The site on TusC, a sulfurtransferase complex subunit from Buchnera aphidicola, poses a mixed chemical problem. A binder must cover hydrophobic helical side chains, satisfy a polar loop, and pair with the backbone of a strand that has a lysine nearby. Here the binder is a nanobody, and both chains are numbered sequentially. All structures and binding outcomes are computed predictions, with nothing measured experimentally.

Target: MKKIAVIFSNTPYGNYIGLDGLKFALSASCYLKKISFFFINDGVFYIINNKNKNLIVSHSFYSYFKLLKLYNINNFYLCYDSLLKRGLHNHVDFVIKVNICSFLNIRYQINKFDIIFNF

Starting nanobody and initial lead: QVQLQESGGGLVQAGGSLRLSCAASGNISNFWRMGWYRQAPGKEREFVAGISVGKISYADSVKGRFTISRDNAKNTVYLQMNSLKPEDTAVYYCAAQAFINGDSYWGQGTQVTVSS

Structure prediction before any mutation:
């Protein structure tokens, strides 16, 4: 059985590529040994609840998160180095539960996966 | 079950100093960030100072007057408040966010009152 890493590294704003990737990962999750989600670089904006931004992407993402919780999927990782570089360390609310990791730790974990999707 | 307990609040004259302490019941190395927030009557809670992995940050209104620090051996975070102003009057809350699940913890708050 394959272990799949889904990486969100690009901004969610102005496109639906990340949400389509999440839909795919959700439909495939029942047939996989392990699926894990990693938010790095601009991908951190999927997780950040920013009062001053249009949250239509965050709302859609939250809906899919609720479905993932029903399947007991809680392997979500957020890069704190990416948060710090973007000034998001002080007032950051997260829309879902995520494990906070260094970039190096995330890279190390990703090396244990068989297939990598990058969005 | 992490509990945060603030202490060191009280009444002080303008220009005076106070040192707030936030003692954690668990190991503070489990938190990627800890900080202080304050809430004056009728206002929203606002960020005061924070200590994260690799970064210390202050709100503009307290820069140069307040200093945040941590003592890992005592599982305690401190806020040294100097040159206090009546505008600093608020309930001060300690907060922490864990590495695991991003869980957030808040203290019960300690009152700081600065008289003119």
């Amino acid at each position: 059985m394959k272990k799949i890493a889904v990486i969100f590294s690009n901004t969610p704003y102005g496109n639906y590529i990340g949400l389509d990737g999440l839909k795919f990962a959700l439909s495939a999750s029942c047939y996989l040994k392990k699926i894990s989600f990693f938010f790095i670089n601009d991908g951190v904006f999927y997780i950040i609840n920013n009062k001053n931004k249009n949250l239509i992407v965050s709302h859609s993402f939250y809906s899919y998160f609720k479905l993932l919780k029903l399947y007991n999927i809680n392997n979500f990782y957020l890069c704190y180095d990416s948060l710090l570089k973007r000034g998001l360390h002080n007032h950051v609310d997260f829309v879902i539960k995520v494990n906070i990791c260094s970039f190096l730790n995330i890279r190390y974990q990703i090396n244990k996966f068989d297939i990598i999707f990058n969005f | 079950q992490v509990q945060l307990q603030e202490s060191g609040g009280g009444l002080v004259q303008a220009g005076g100093s106070l040192r707030l302490s936030c003692a954690a019941s668990g190991n503070i190395s489990n938190f990627w960030r800890m900080g202080w927030y304050r809430q004056a009557p009728g206002k929203e809670r606002e960020f005061v100072a924070g200590i994260s992995v690799g970064k210390i940050s202050y709100a503009d209104s307290v820069k140069g007057r307040f200093t945040i620090s941590r003592d890992n051996a005592k599982n305690t975070v401190y806020l040294q408040m100097n040159s206090l102003k009546p505008e600093d009057t608020a309930v001060y809350y300690c907060a922490a966010q864990a590495f695991i699940n991003g869980d957030s913890y808040w203290g019960q708050g300690t009152q700081v009152t600065v008289s003119s």

## Mutant 1: p.Asp103Lys

Binder Asp103, in CDR3, forms a salt bridge with target Lys97. The predicted effect of p.Asp103Lys is strongly unfavorable for binding. No reliable pose emerges, plausibly because an attractive charge pair becomes a repulsive one.

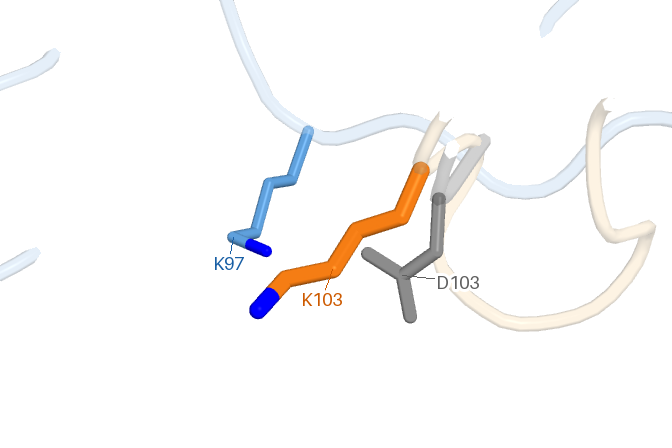
The p.Asp103Lys substitution is overlaid on the earlier pose near target Lys97, with the old side chain gray, the new one orange and the target blue. The close-ups each come from a single predicted structure, whose polar contacts are dashed; only those that persist from model to model count as bonds in the text.

## Mutant 2: p.Ser52Asp

Binder Ser52, in CDR2, grazes target Leu84 and His89. The binder bearing p.Ser52Asp is predicted to stick far worse than the current lead. Its placement is uncertain; a carboxylate may be costly to bury beside leucine.

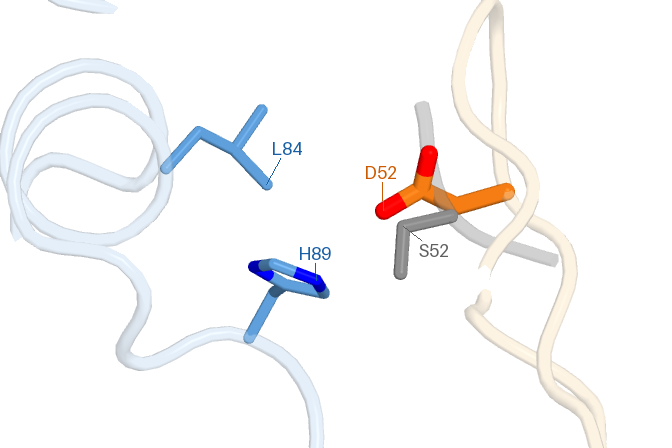
The p.Ser52Asp substitution is overlaid on the earlier pose near target Leu84 and His89.

## Mutant 3: p.Gly102Ala

Binder Gly102, in CDR3, shares a backbone hydrogen bond with target Val98. With p.Gly102Ala in place, the binder is expected to fall far short of the current lead. It finds no convincing pose. Strand pairing may need glycine's small size or conformational freedom.

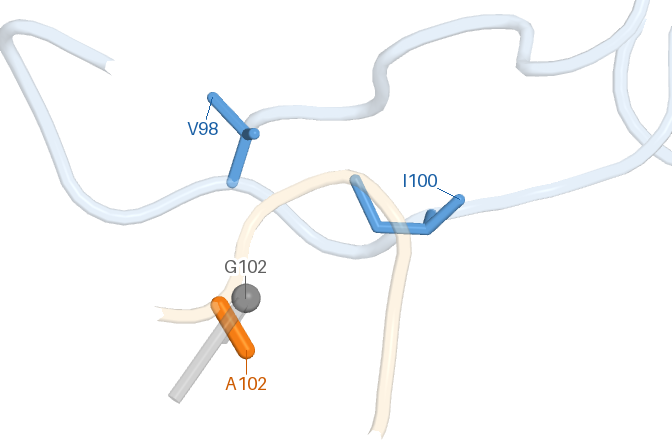
The p.Gly102Ala substitution is overlaid on the earlier pose near target Val98 and Ile100.

## Mutant 4: p.Phe99Tyr

Binder Phe99, in CDR3, rests against target Tyr80 and Ile100, pairing with the latter's backbone. The p.Phe99Tyr mutant's modelled grip is tighter than before, and it becomes the current lead. Tyrosine makes the same contacts, so they leave the gain unexplained.

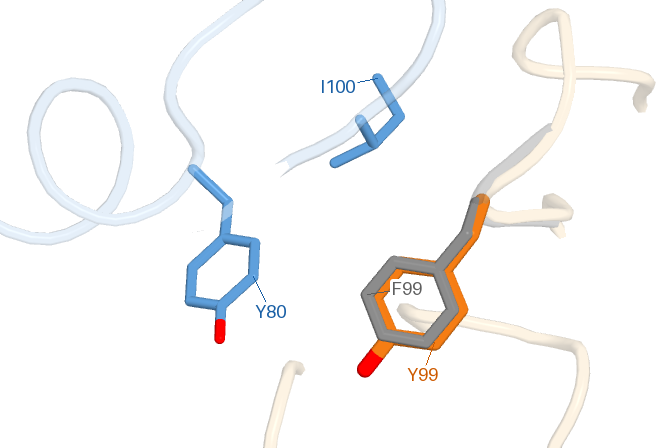
The p.Phe99Tyr substitution is shown with target Tyr80 and Ile100.

## Mutant 5: p.Ile100Asp

The binder's own Ile100, in CDR3, only brushes target Asn99. Relative to the current lead, p.Ile100Asp greatly weakens the predicted association. No dependable pose results. Aspartate favors extended backbones less than isoleucine does and may unsettle the pairing on either side.

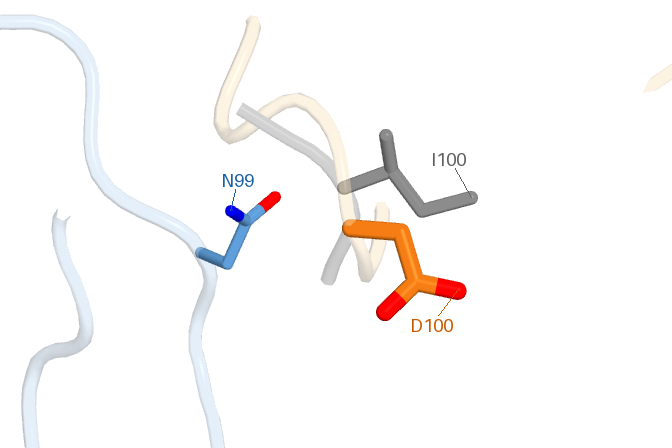
The p.Ile100Asp substitution is overlaid on the earlier pose near target Asn99.

## Mutant 6: p.Asn101Arg

Binder Asn101, in CDR3, lies against target Lys97 and makes a backbone hydrogen bond to target Asn99. The computed outcome for p.Asn101Arg, against the current lead, is a large loss. Both contacts persist, but arginine brings a positive charge close to Lys97, making repulsion the likely cause.

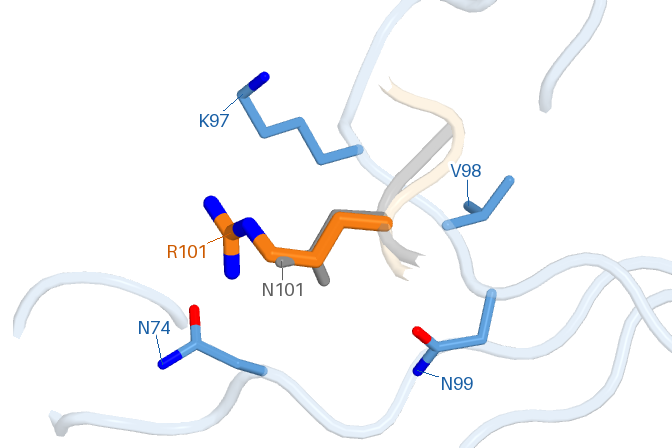
The p.Asn101Arg substitution is shown with target Asn74, Lys97, Val98 and Asn99.

## Mutant 7: p.Val53Ser

Binder Val53, in CDR2, leans on target Tyr80. The predicted effect of p.Val53Ser is unfavorable for binding. Serine still reaches Tyr80, while binder framework residue Tyr37 loses contact with target His91. A small polar side chain probably covers the Tyr80 ring less well.

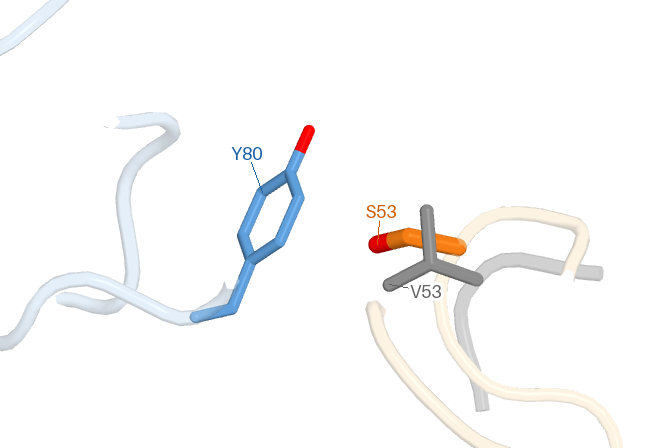
The p.Val53Ser substitution is shown with target Tyr80.

## Mutant 8: p.Ser52Ala

In the current lead, binder Ser52 sits against target Leu84. The binder bearing p.Ser52Ala is predicted to stick better and takes over as lead, retaining Tyr99.

Alanine contacts target His89. Binder Arg33 gains a hydrogen bond to the target His91 backbone, binder Lys55 gains contact with Leu84, and binder Tyr37 shifts from His91 to target Val92. Binder Asn101 leaves target Lys97. Removing the hydroxyl may let the target loop settle more snugly.

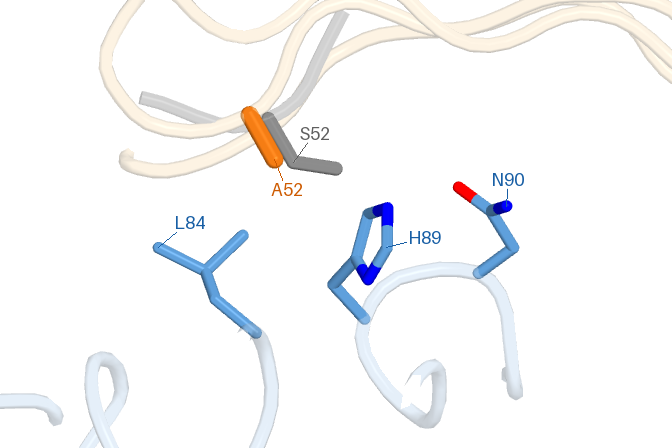
The p.Ser52Ala substitution is shown with target Leu84, His89 and Asn90.

## Mutant 9: p.Arg33Thr

Binder Arg33, in CDR1, hydrogen-bonds to the backbone of target His89 and His91. With p.Arg33Thr in place, the modelled binder greatly underperforms the current lead. Only the His89 bond survives, and binder Tyr37 loses target Val92. Threonine probably lacks the reach and the multiple donors to hold both points.

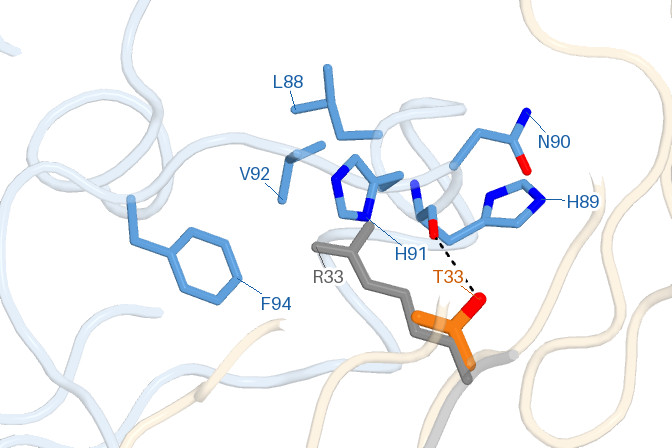
The p.Arg33Thr substitution is shown with the target loop, including His89, His91 and Val92.

## Mutant 10: p.Tyr99Phe

Binder Tyr99 covers target Tyr80 and Ile100 and pairs with the latter's backbone. The p.Tyr99Phe mutant's predicted grip is about the same as before, and the lead keeps tyrosine. Contacts are unchanged. With binder Ala52 present, the hydroxyl seems dispensable despite the earlier gain.

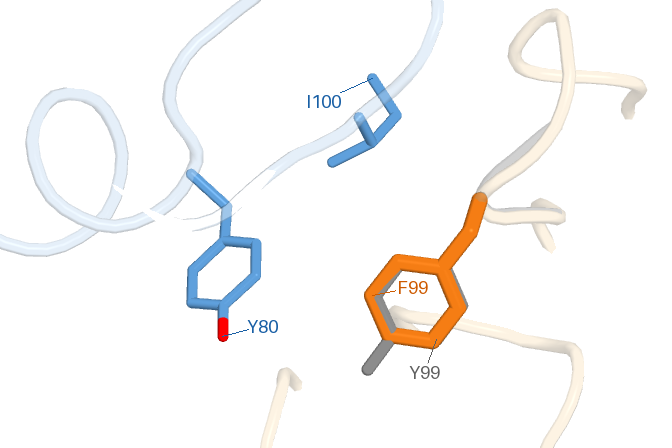
The p.Tyr99Phe substitution is shown with target Tyr80 and Ile100.

## Mutant 11: p.Lys55Arg

Binder Lys55, in CDR2, lies across target Leu84 and His89. Relative to the current lead, p.Lys55Arg leaves the computed association essentially unaltered, so lysine stays. Arginine still touches Leu84 and hydrogen-bonds to its backbone, perhaps offsetting the lost His89 contact.

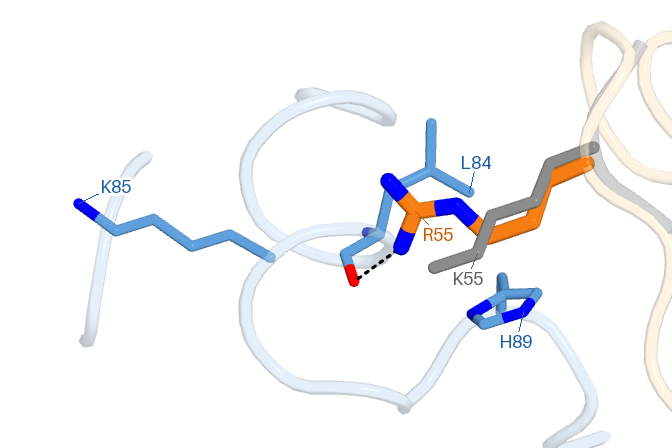
The p.Lys55Arg substitution is shown with target Leu84, Lys85 and His89.

## Mutant 12: p.Lys55Tyr

Binder Lys55 again starts against target Leu84 and His89. The predicted outcome for p.Lys55Tyr, compared with the current lead, is a large loss. Tyrosine keeps only Leu84. Binder Trp32 and Ala52 both swap His89 for Leu84, and binder Arg33 gains a bond to the target Leu88 backbone. Since arginine also gives up His89, the likelier cause is this wider rearrangement around a rigid, uncharged ring.

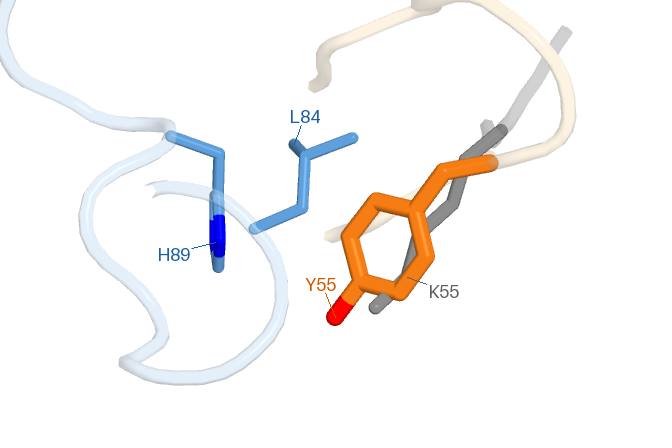
The p.Lys55Tyr substitution is shown with target Leu84 and His89.

## Mutant 13: p.Ala98Tyr

Binder Ala98, in CDR3, makes glancing contact with target Ile100. The computed effect of p.Ala98Tyr is strongly unfavorable for binding. Tyrosine finds no lasting partner on the target, while binder Arg33 loses its bond to target His91 and binder Tyr37 loses target Val92. The added bulk may disturb the nanobody's own loops.

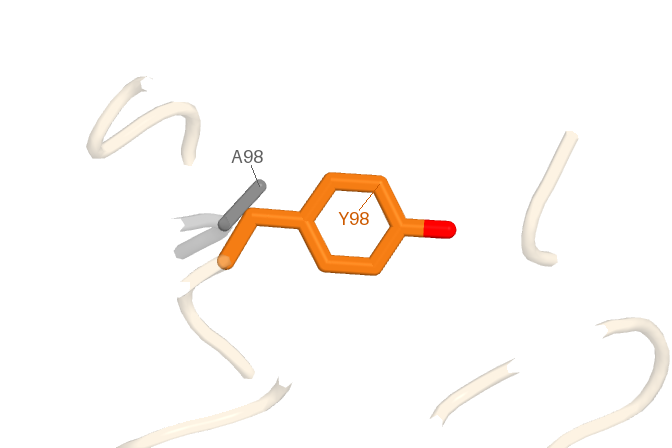
The p.Ala98Tyr substitution is shown with no target residue close enough to draw.

## Mutant 14: p.Trp32Tyr

Binder Trp32, in CDR1, nestles among target Tyr80, Leu83, His89 and Ile100. The binder bearing p.Trp32Tyr is expected to stick far worse than the current lead. No trustworthy pose appears. A single ring probably cannot fill the space between helix, loop and strand as indole does.

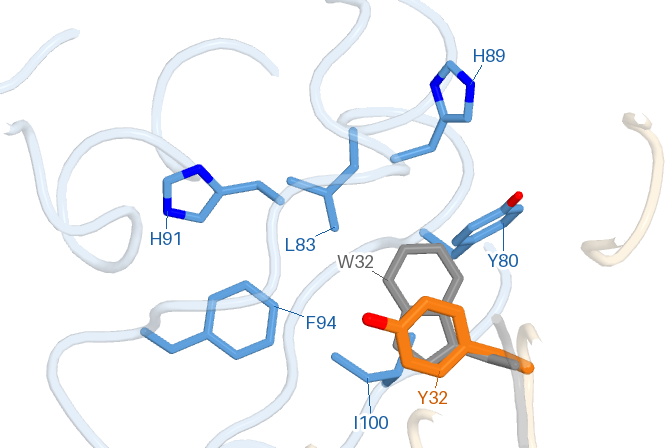
The p.Trp32Tyr substitution is overlaid on the earlier pose near target Tyr80, Leu83, His89 and Ile100.

## Mutant 15: p.Arg33Trp

Binder Arg33 holds the target backbone at His89 and His91. With p.Arg33Trp in place, the binder is predicted to underperform the current lead.

Tryptophan keeps the His89 bond and lies against target Asn90 and His91. Binder Tyr37 moves from target Val92 to His91, and binder Asn101 gains contact with target Lys97 and a backbone bond to target Val98. The extra contacts may explain a milder loss than with threonine, but apparently cannot replace the bond to His91.

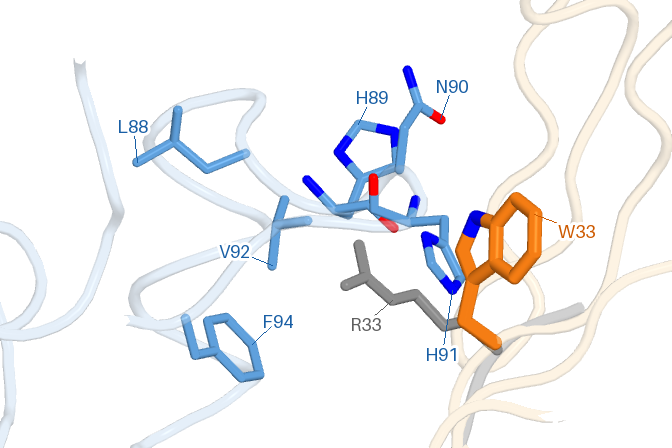
The p.Arg33Trp substitution is shown with the target loop, including His89, Asn90 and His91.

## Mutant 16: p.Asp103Asn

In the current lead, binder Asp103 only skims target Lys97. The p.Asp103Asn mutant's modelled grip is far looser than before. As with lysine, no reliable pose forms. The negative charge seems to matter even without a steady salt bridge, perhaps through longer-range attraction or by shaping CDR3.

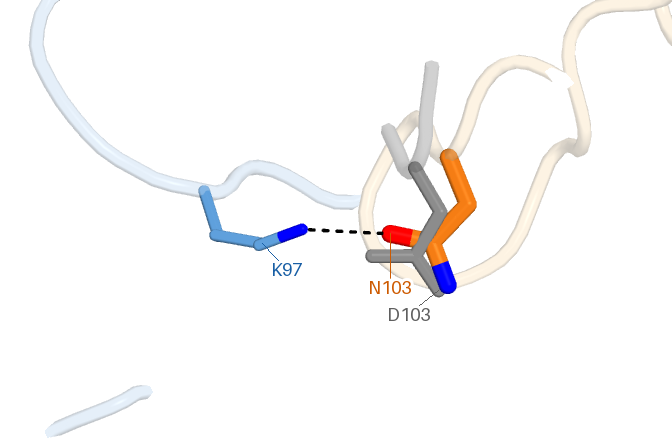
The p.Asp103Asn substitution is overlaid on the earlier pose near target Lys97.

## What the predictions favor

The best design overall is p.Ser52Ala/p.Phe99Tyr, with a confidently modelled interface and far better predicted binding than the starting nanobody.

Final sequence: QVQLQESGGGLVQAGGSLRLSCAASGNISNFWRMGWYRQAPGKEREFVAGIAVGKISYADSVKGRFTISRDNAKNTVYLQMNSLKPEDTAVYYCAAQAYINGDSYWGQGTQVTVSS

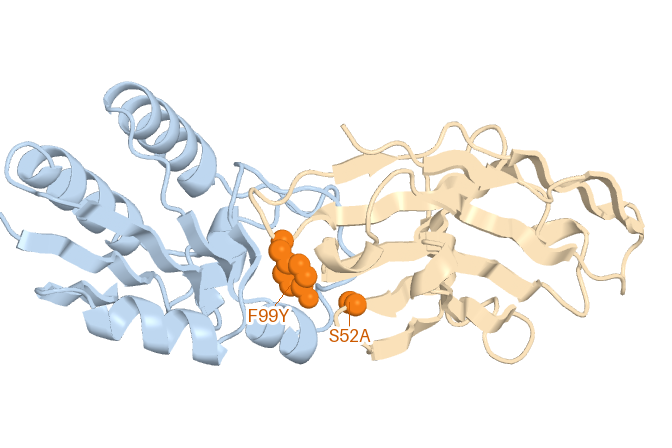
The final complex shows the target in pale blue and the binder in pale orange, with binder Ala52 and Tyr99 as orange spheres.

For the hydrophobic patch around target Tyr80, Leu83 and Ile100, the predictions favor tryptophan at binder position 32, tyrosine or phenylalanine at 99, and nonpolar valine at 53.

Along the target loop from His89 to Val92, they favor arginine at binder position 33 to bond with the backbone, small nonpolar alanine at 52, and flexible, cationic lysine or arginine at 55, beside target Leu84. Binder Tyr37, Phe47, Ser57 and Trp106 also contact this loop, though they remain untested.

At the target strand, they favor backbone pairing through binder positions 99, 101 and 102, with isoleucine kept at 100, glycine at 102 and acidic aspartate at 103.

They disfavor positive charge near target Lys97, aspartate at binder position 52 or 100, and tyrosine at 32, 55 or 98. Even binder residues that scarcely touch the target can be costly to replace.